# Side-chain requirements of a nanobody designed against ParE

A lone tryptophan, set on a strand, marks an otherwise largely helical site on the plasmid stabilization system protein ParE from Parabacteroides. The helices present a mixture of hydrophobic and charged side chains to the binder, a nanobody. Nothing here is measured: all structures and effects on binding are computed predictions.

Target sequence: MNNGYNIEWSDQATLDFEEIVQFLFNIWGETIVRKFVRSVDNELIRISTFPYAFPASSLKTGIRRCVLSKFNTIYYQVKDQTIYIVTIHDNRSNPELLKKKL

Starting nanobody: QVQLVESGGGLVQPGGSLRLSCAASRSLSSFSYAGWYRQAPGKERESVASHVGLSFISYADSVKGRFTISRDNAKNTVYLQMNSLKPEDTAVYYCTTINMLSRRDSWGQGTQVTVSS

Here is the predicted structure of the unmutated complex.
């Protein structure tokens, strides 16, 4: 249930999503891509329902994180009635890259 | 629940064209995935075209260069333009979507495409 929160995607998060989709499609194919899309949609529903229930990130004030899987974490902000998706980060990548995206 | 209704199928000669439409009962603006599958008699359902996120599009090798998937979010409709049709394209074509408001993948009832001389 969406409690009136809108979801907006940053340019970075859009690029991240498309990069992950491209990778998954090339390696694992359509079935895995559909599973990934479903998991993102499910977690966005949870974020929009309970926007403050997920941990704050220590890397930047106002940023919260939602672990999507052991490979990816969604970083977002709550601005008024909008949930702003900042990045979908690869948990195995260099932590300094994450700091630059936030 | 999102309901999907396909239309635009029919009988066409080899080399002809058809445009399939898939009308969605809810807004497409939050769709993360839309796709077309087909199933010929005695065969397994196979992916034909996929549109993921804003710009990722993929096609089965057998239709690449001949088929084009597109979306019109204002009309809540997904399209499949099929050109240079061949007898092997004969199948029931299904539309499928994933969006935030659906707890399951949504599938249409299908539309028959028959390519025969």
């Amino acid at each position: 249930m969406n409690n009136g929160y809108n979801i907006e995607w940053s340019d970075q998060a859009t690029l991240d999503f498309e990069e992950i989709v491209q990778f998954l499609f090339n390696i694992w194919g359509e079935t895995i891509v559909r599973k990934f899309v479903r998991s993102v949609d499910n977690e966005l529903i949870r974020i929009s329902t309970f926007p403050y229930a997920f941990p704050a990130s220590s890397l930047k004030t106002g940023i919260r994180r939602c672990v999507l899987s052991k490979f990816n974490t969604i970083y977002y902000q709550v601005k008024d009635q909008t949930i702003y998706i900042v990045t979908i980060h690869d948990n195995r990548s260099n932590p300094e890259l994450l700091k630059k995206k936030l | 629940q999102v309901q999907l209704v396909e239309s635009g199928g029919g009988l066409v000669q080899p080399g002809g064209s058809l445009r399939l439409s898939c009308a969605a009962s809810r807004s497409l603006s939050s769709f993360s995935y839309a796709g077309w599958y087909r199933q010929a008699p005695g065969k397994e359902r196979e992916s034909v075209a996929s549109h993921v996120g804003l710009s990722f599009i993929s096609y089965a090798d057998s239709v690449k260069g001949r088929f084009t998937i597109s979306r019109d979010n204002a009309k809540n409709t997904v399209y499949l333009q099929m050109n240079s049709l061949k007898p092997e394209d004969t199948a029931v074509y299904y539309c499928t979507t994933i969006n935030m408001l659906s707890r399951r993948d949504s599938w249409g009832q299908g539309t028959q495409v028959t390519v025969s001389s």

In the starting model, the binder's CDR2 lies along the target stretch from T14 to F25, while CDR1 and CDR3 meet the stretch from E30 to R38. Each mutant is built on, and compared with, the best design so far, called the baseline.

## 1. Y33R

The binder is changed by Y33R in CDR1, and predicted binding is impaired. The tyrosine hydrogen-bonds to target E30 and rests against E30 and R34, whereas the mutant cannot be placed reliably on ParE. Arginine could in principle pair with E30, but losing the ring and bringing a positive charge near R34 may outweigh that.

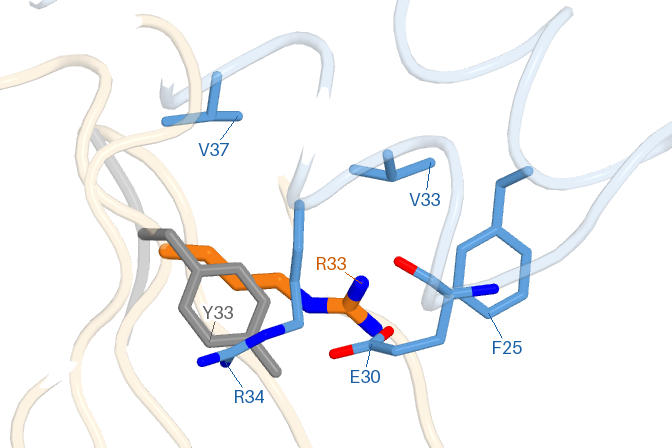
Y33R laid onto the earlier design's pose, with the old side chain in gray, the new one in orange and target F25, E30, V33, R34 and V37 in blue. These views use one predicted model apiece and draw its polar contacts as dashes; the description keeps to bonds found in a majority of the models.

## 2. D105E

The D105E mutant is predicted to bind more weakly than the baseline. This CDR3 aspartate forms salt bridges with target R34 and R38, and no dependable binding mode emerges with glutamate. Because the charge is preserved, the extra methylene probably puts the carboxylate out of register with the arginines.

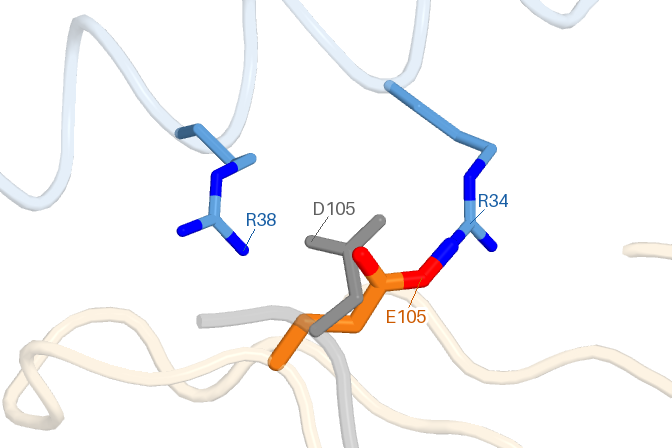
D105E beside target R34 and R38.

## 3. F56S and D105E

Between F56S with D105E and the baseline, the predicted advantage goes to the baseline. Binder F56, in CDR2, covers target V21, Q22 and F25, a surface that serine seems too small and polar to bury. The mutant's contacts are uncertain, however, and since D105E is already unfavorable alone, the serine's share cannot be separated.

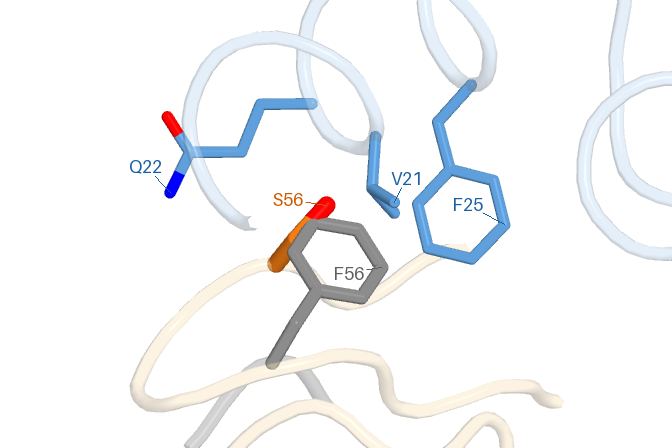
F56S with target V21, Q22 and F25.

## 4. F56M

F56M reduces computed binding relative to the baseline. The ring's contacts with target V21, Q22 and F25 give way to a poorly defined complex. Methionine is hydrophobic but flexible, which suggests that this patch needs the flat shape of phenylalanine as well as its nonpolar character.

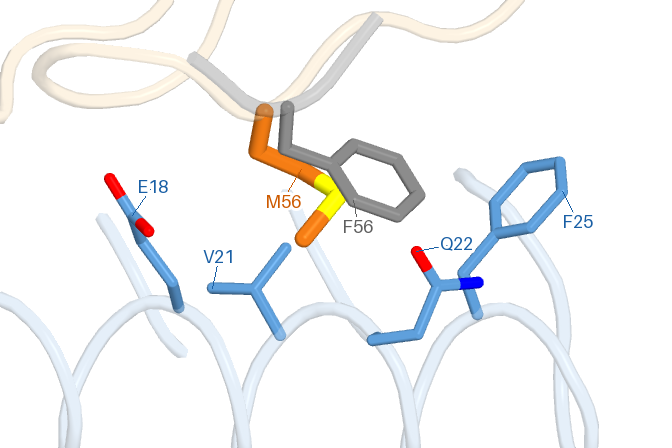
F56M near target E18, V21, Q22 and F25.

## 5. F56Y

With the mutation F56Y, the predicted consequence is impaired binding. Tyrosine retains the ring that lies over target V21 and F25, yet the mutant finds no convincing orientation. The only addition is a hydroxyl, which may lack either room or a hydrogen-bonding partner.

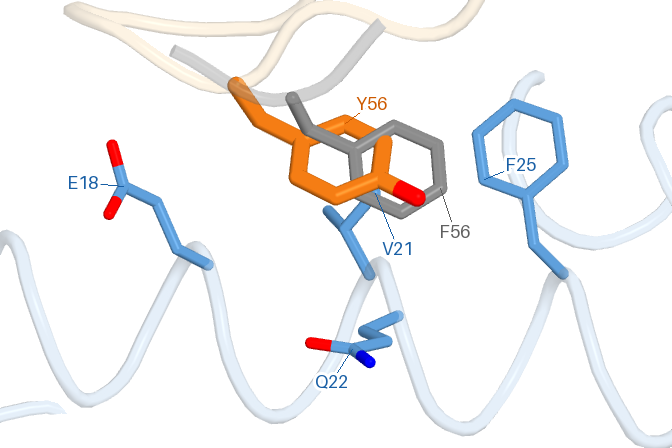
F56Y among target E18, V21, Q22 and F25.

## 6. S32Y and D105S

The mutant combining S32Y and D105S is modelled as a weaker binder than the baseline. Binder S32, in CDR1, only grazes target V37, while D105 bridges target R34 and R38. Neither replacement can be located with confidence. Loss of the negative charge is a plausible cause, although the bulky tyrosine could also contribute.

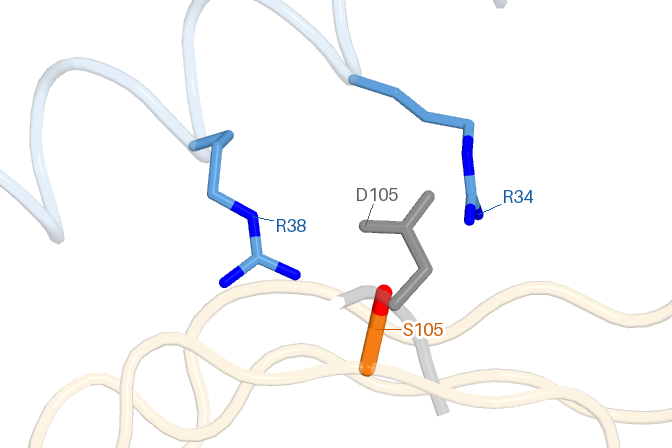
D105S laid onto the earlier design's pose, beside target R34 and R38.

## 7. F56L and S102N

Setting F56L with S102N against the baseline, the prediction favors the baseline. Binder S102, in CDR3, has no persistent target contact, whereas F56 engages target V21, Q22 and F25. Suspicion therefore falls on the leucine, but the mutant's geometry is unresolved and neither mutation is isolated.

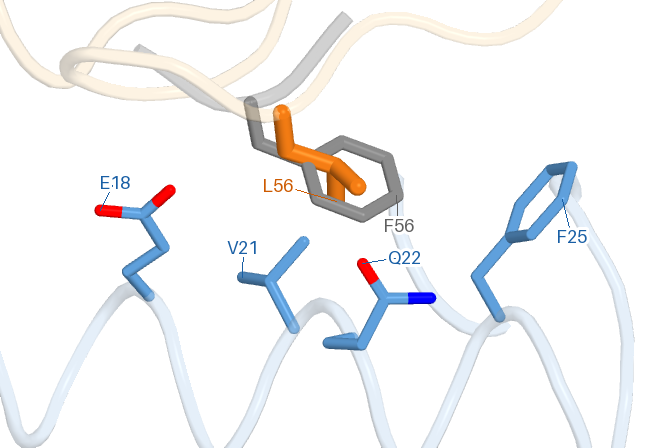
F56L with target E18, V21, Q22 and F25.

## 8. F56L and D105E

Together, F56L and D105E lower predicted binding. They alter both the ring facing target V21 and F25 and the acid facing R34 and R38, leaving no trustworthy model of the complex. Leucine does not rescue the glutamate mutant, though its own effect remains unknown.

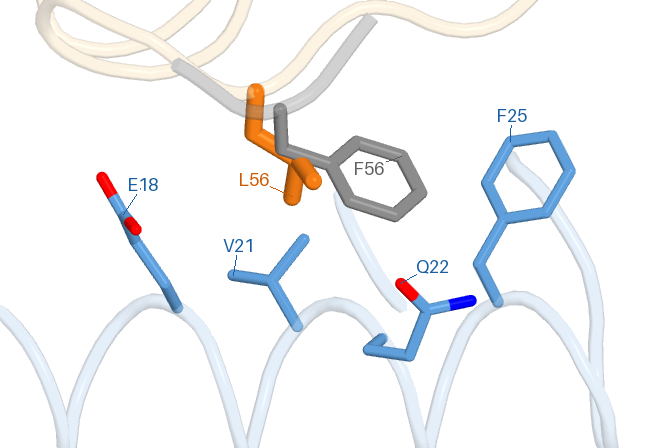
F56L laid onto the earlier design's pose, near target E18, V21, Q22 and F25.

## 9. D105T

The binder receives D105T, and its expected binding suffers. The new contacts cannot be established, but neutral threonine cannot reproduce the salt bridges to target R34 and R38. A short, polar side chain appears insufficient without the charge.

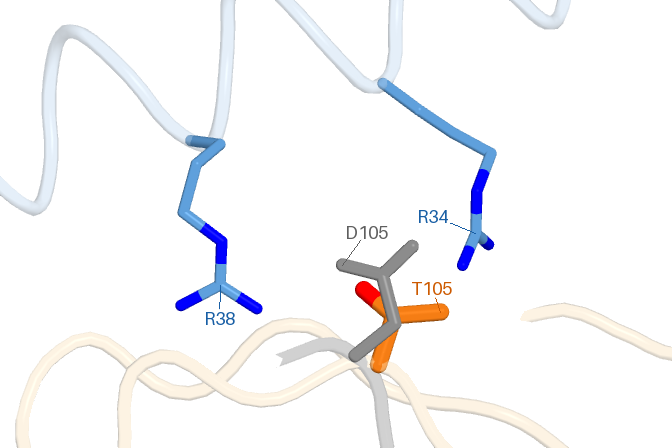
D105T laid onto the earlier design's pose, with target R34 and R38.

## 10. D105M

The D105M mutant is a weaker predicted binder than the baseline. Methionine offers no countercharge to target R34 and R38, and the nanobody's placement becomes uncertain. Taken with the other replacements, this suggests that both the charge and the reach of aspartate matter. The starting design remains the baseline.

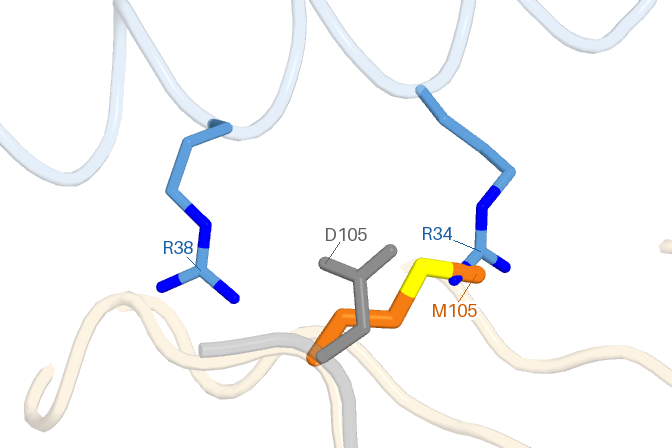
D105M laid onto the earlier design's pose, facing target R34 and R38.

## 11. L101G

Between L101G and the baseline, the predicted advantage goes to the mutant. The CDR3 leucine has no consistent target contact, while glycine lightly brushes target N42 and I45. Elsewhere, binder M100 gains packing against target I45, and framework Y37 gains a hydrogen bond to target R34. Glycine's backbone freedom may let the loop settle closer. L101G is carried forward.

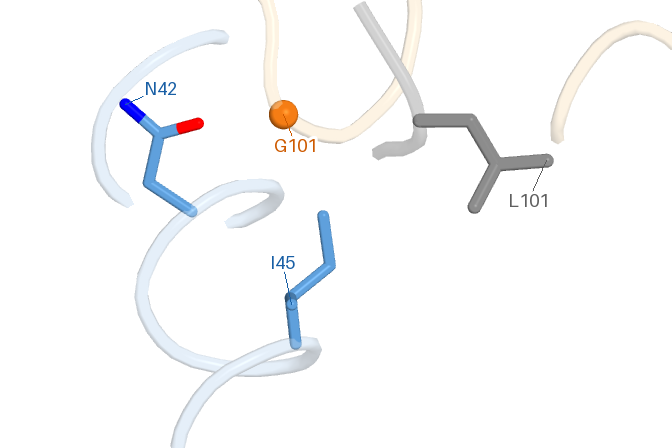
L101G near target N42 and I45, with the old binder laid onto the new pose.

## 12. R103G

R103G does essentially nothing to predicted binding. The CDR3 arginine only skims target R38, whereas in the mutant the backbones of G103 and G101 both hydrogen-bond to target D41. In exchange, binder Y37 loses its bond to target R34, and binder V52 and M100 lose their packing against target V33 and I45, respectively. Gains and losses seem to cancel, and the baseline stands.

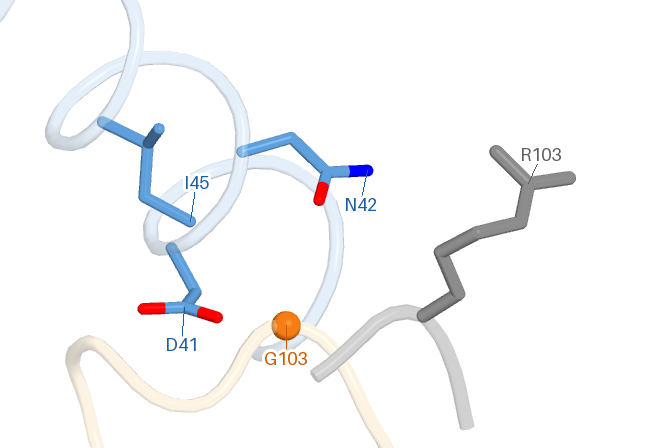
R103G near target D41, N42 and I45, with the old binder laid onto the new pose.

## 13. R104K

The binder is changed by R104K, with no net effect on computed binding. This CDR3 arginine makes marginal contact with target R38, and lysine makes no lasting contact at all. A charge-preserving exchange at the periphery apparently matters little, and it is not retained.

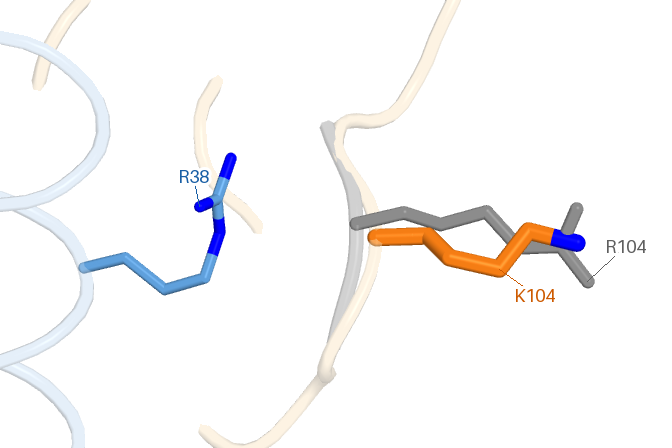
R104K beside target R38.

## 14. V52L

The V52L mutant is predicted to bind far more weakly than the baseline. This CDR2 valine nestles among target F17, V21 and V33, and with leucine no reliable arrangement is found. The space probably fits valine closely, so that a longer side chain holds the surfaces apart.

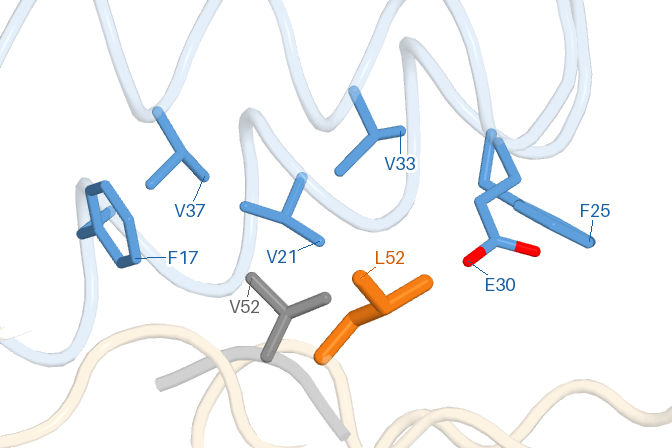
V52L among target F17, V21, F25, E30, V33 and V37.

## 15. S58G

Comparing S58G with the baseline, the prediction favors the mutant. The CDR2 serine sits against target F25, which glycine scarcely reaches. Framework S47 gains contact with target E30, although binder Y37 loses its hydrogen bond to target R34 and binder V52 its contact with target V33. Removing the side chain may permit a better seating, but the contacts alone do not explain the gain. S58G joins L101G in the baseline.

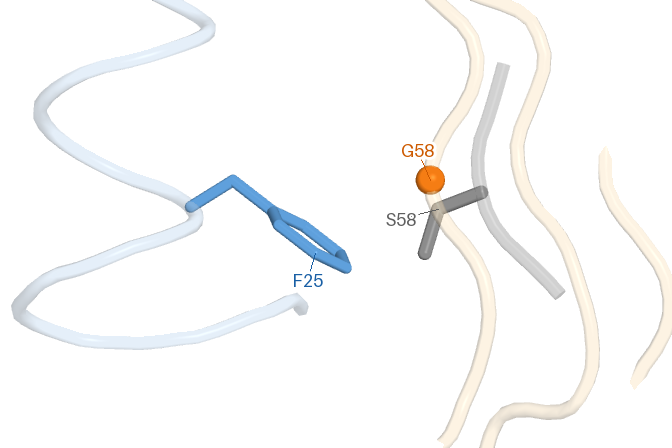
S58G beside target F25.

## 16. Y33E

Y33E sharply reduces predicted binding. In the baseline, the tyrosine hydrogen-bonds to target E30 and lies against E30, R34 and V37; the mutant has no well-defined bound position. Repulsion from E30 may contribute, but since arginine is also unfavorable, loss of the ring's packing is the likelier shared cause.

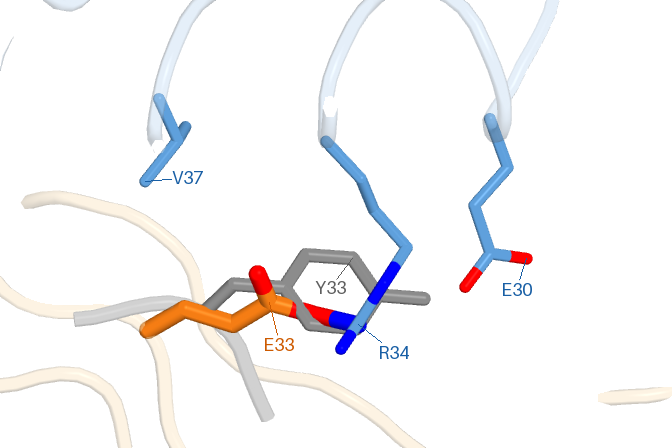
Y33E with target E30, R34 and V37.

## 17. F56I

Introducing F56I severely impairs modelled binding. Isoleucine keeps contact with target V21 and F25 but exchanges Q22 for E18. Further away, binder Y37 loses its packing against target E30, and binder T96 its hydrogen bond to target R34. A branched side chain seems a poor substitute for the flat ring and may shift the whole nanobody.

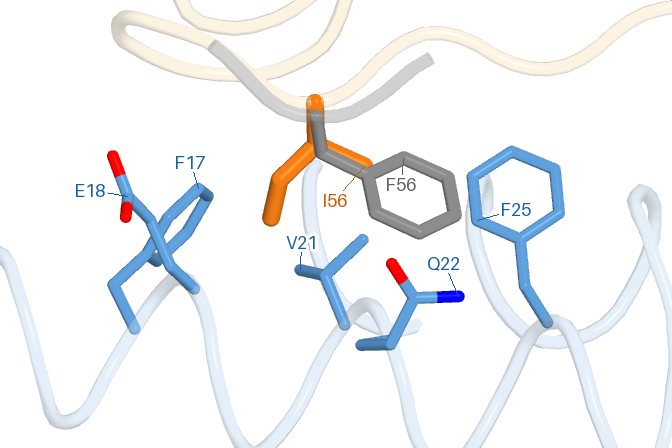
F56I among target F17, E18, V21, Q22 and F25.

## 18. M100L and R103G

The mutant carrying M100L and R103G is predicted to bind far more strongly than the baseline. In CDR3, methionine contacts target I7, L44 and I45, whereas leucine occupies a largely hydrophobic pocket formed by W9, F17, V37, V40, D41 and L44. Binder G103 replaces a glancing contact with target R38 by a backbone hydrogen bond to D41.

The interface also adjusts elsewhere. Binder Y33 and S50 now meet target V33, and binder V52 meets target V37. Binder F31 loses its packing against target F17, and Y33 both its packing and its hydrogen bond with target E30. R103G alone is neutral on an earlier baseline, which points toward burial of the leucine, but M100L is not tested alone and the two may cooperate. Both are kept.

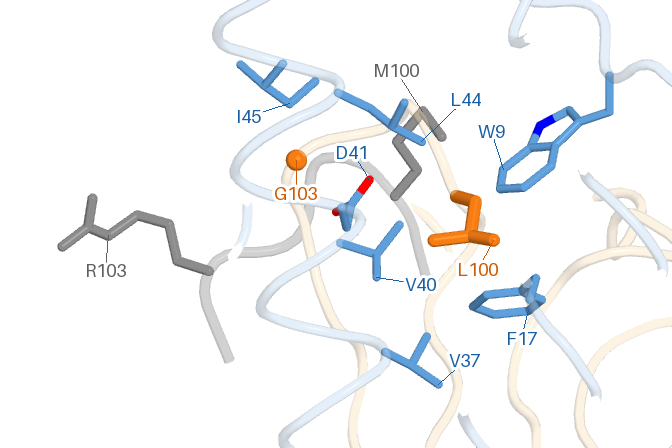
M100L and R103G with target W9, F17, V37, V40, D41, L44 and I45.

## The final design and what ParE asks of a binder

The best design carries S58G, M100L, L101G and R103G. Its interface is modelled with confidence, and its predicted binding is far better than that of the starting nanobody.

Final sequence: QVQLVESGGGLVQPGGSLRLSCAASRSLSSFSYAGWYRQAPGKERESVASHVGLSFIGYADSVKGRFTISRDNAKNTVYLQMNSLKPEDTAVYYCTTINLGSGRDSWGQGTQVTVSS

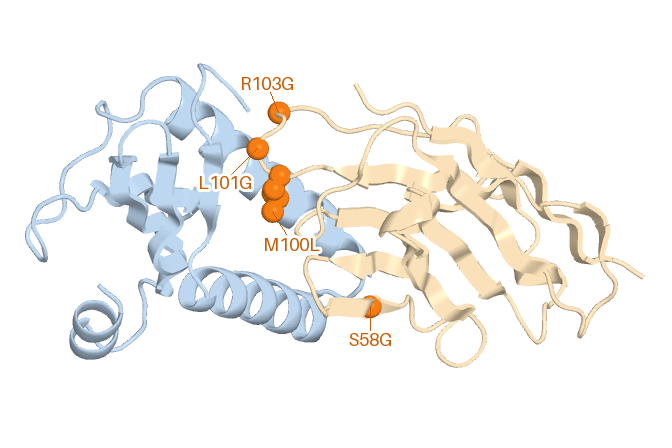
The final complex, with ParE in pale blue, the nanobody in pale orange and the side chains that differ from the start as orange spheres.

The predictions favor a closely fitted hydrophobic center. On the binder, this means tyrosine at 33 against target V33, R34 and V37, a compact valine at 52 against F17, V21 and V37, and phenylalanine at 56 over V21, Q22 and F25. Leucine at 100, introduced together with glycine at 103, extends this center to target W9.

Around it, the favored design satisfies the target's charges. Aspartate at binder position 105 pairs with target R34 and R38. Binder S47 and S50 hydrogen-bond to target E30, and binder S55 to target E18, although these serines are not probed by mutation. The CDR3 backbone from 101 to 103 bonds to target D41. Glycine is favored at binder positions 58 and 101, perhaps because it lets neighboring residues settle.

The predictions argue against charged replacements for binder Y33, extra length at 52, substitutes for the phenyl ring at 56, and a longer or uncharged residue at 105. At these positions, similar chemistry appears not to be enough, and the side chain must also match the shape of the site.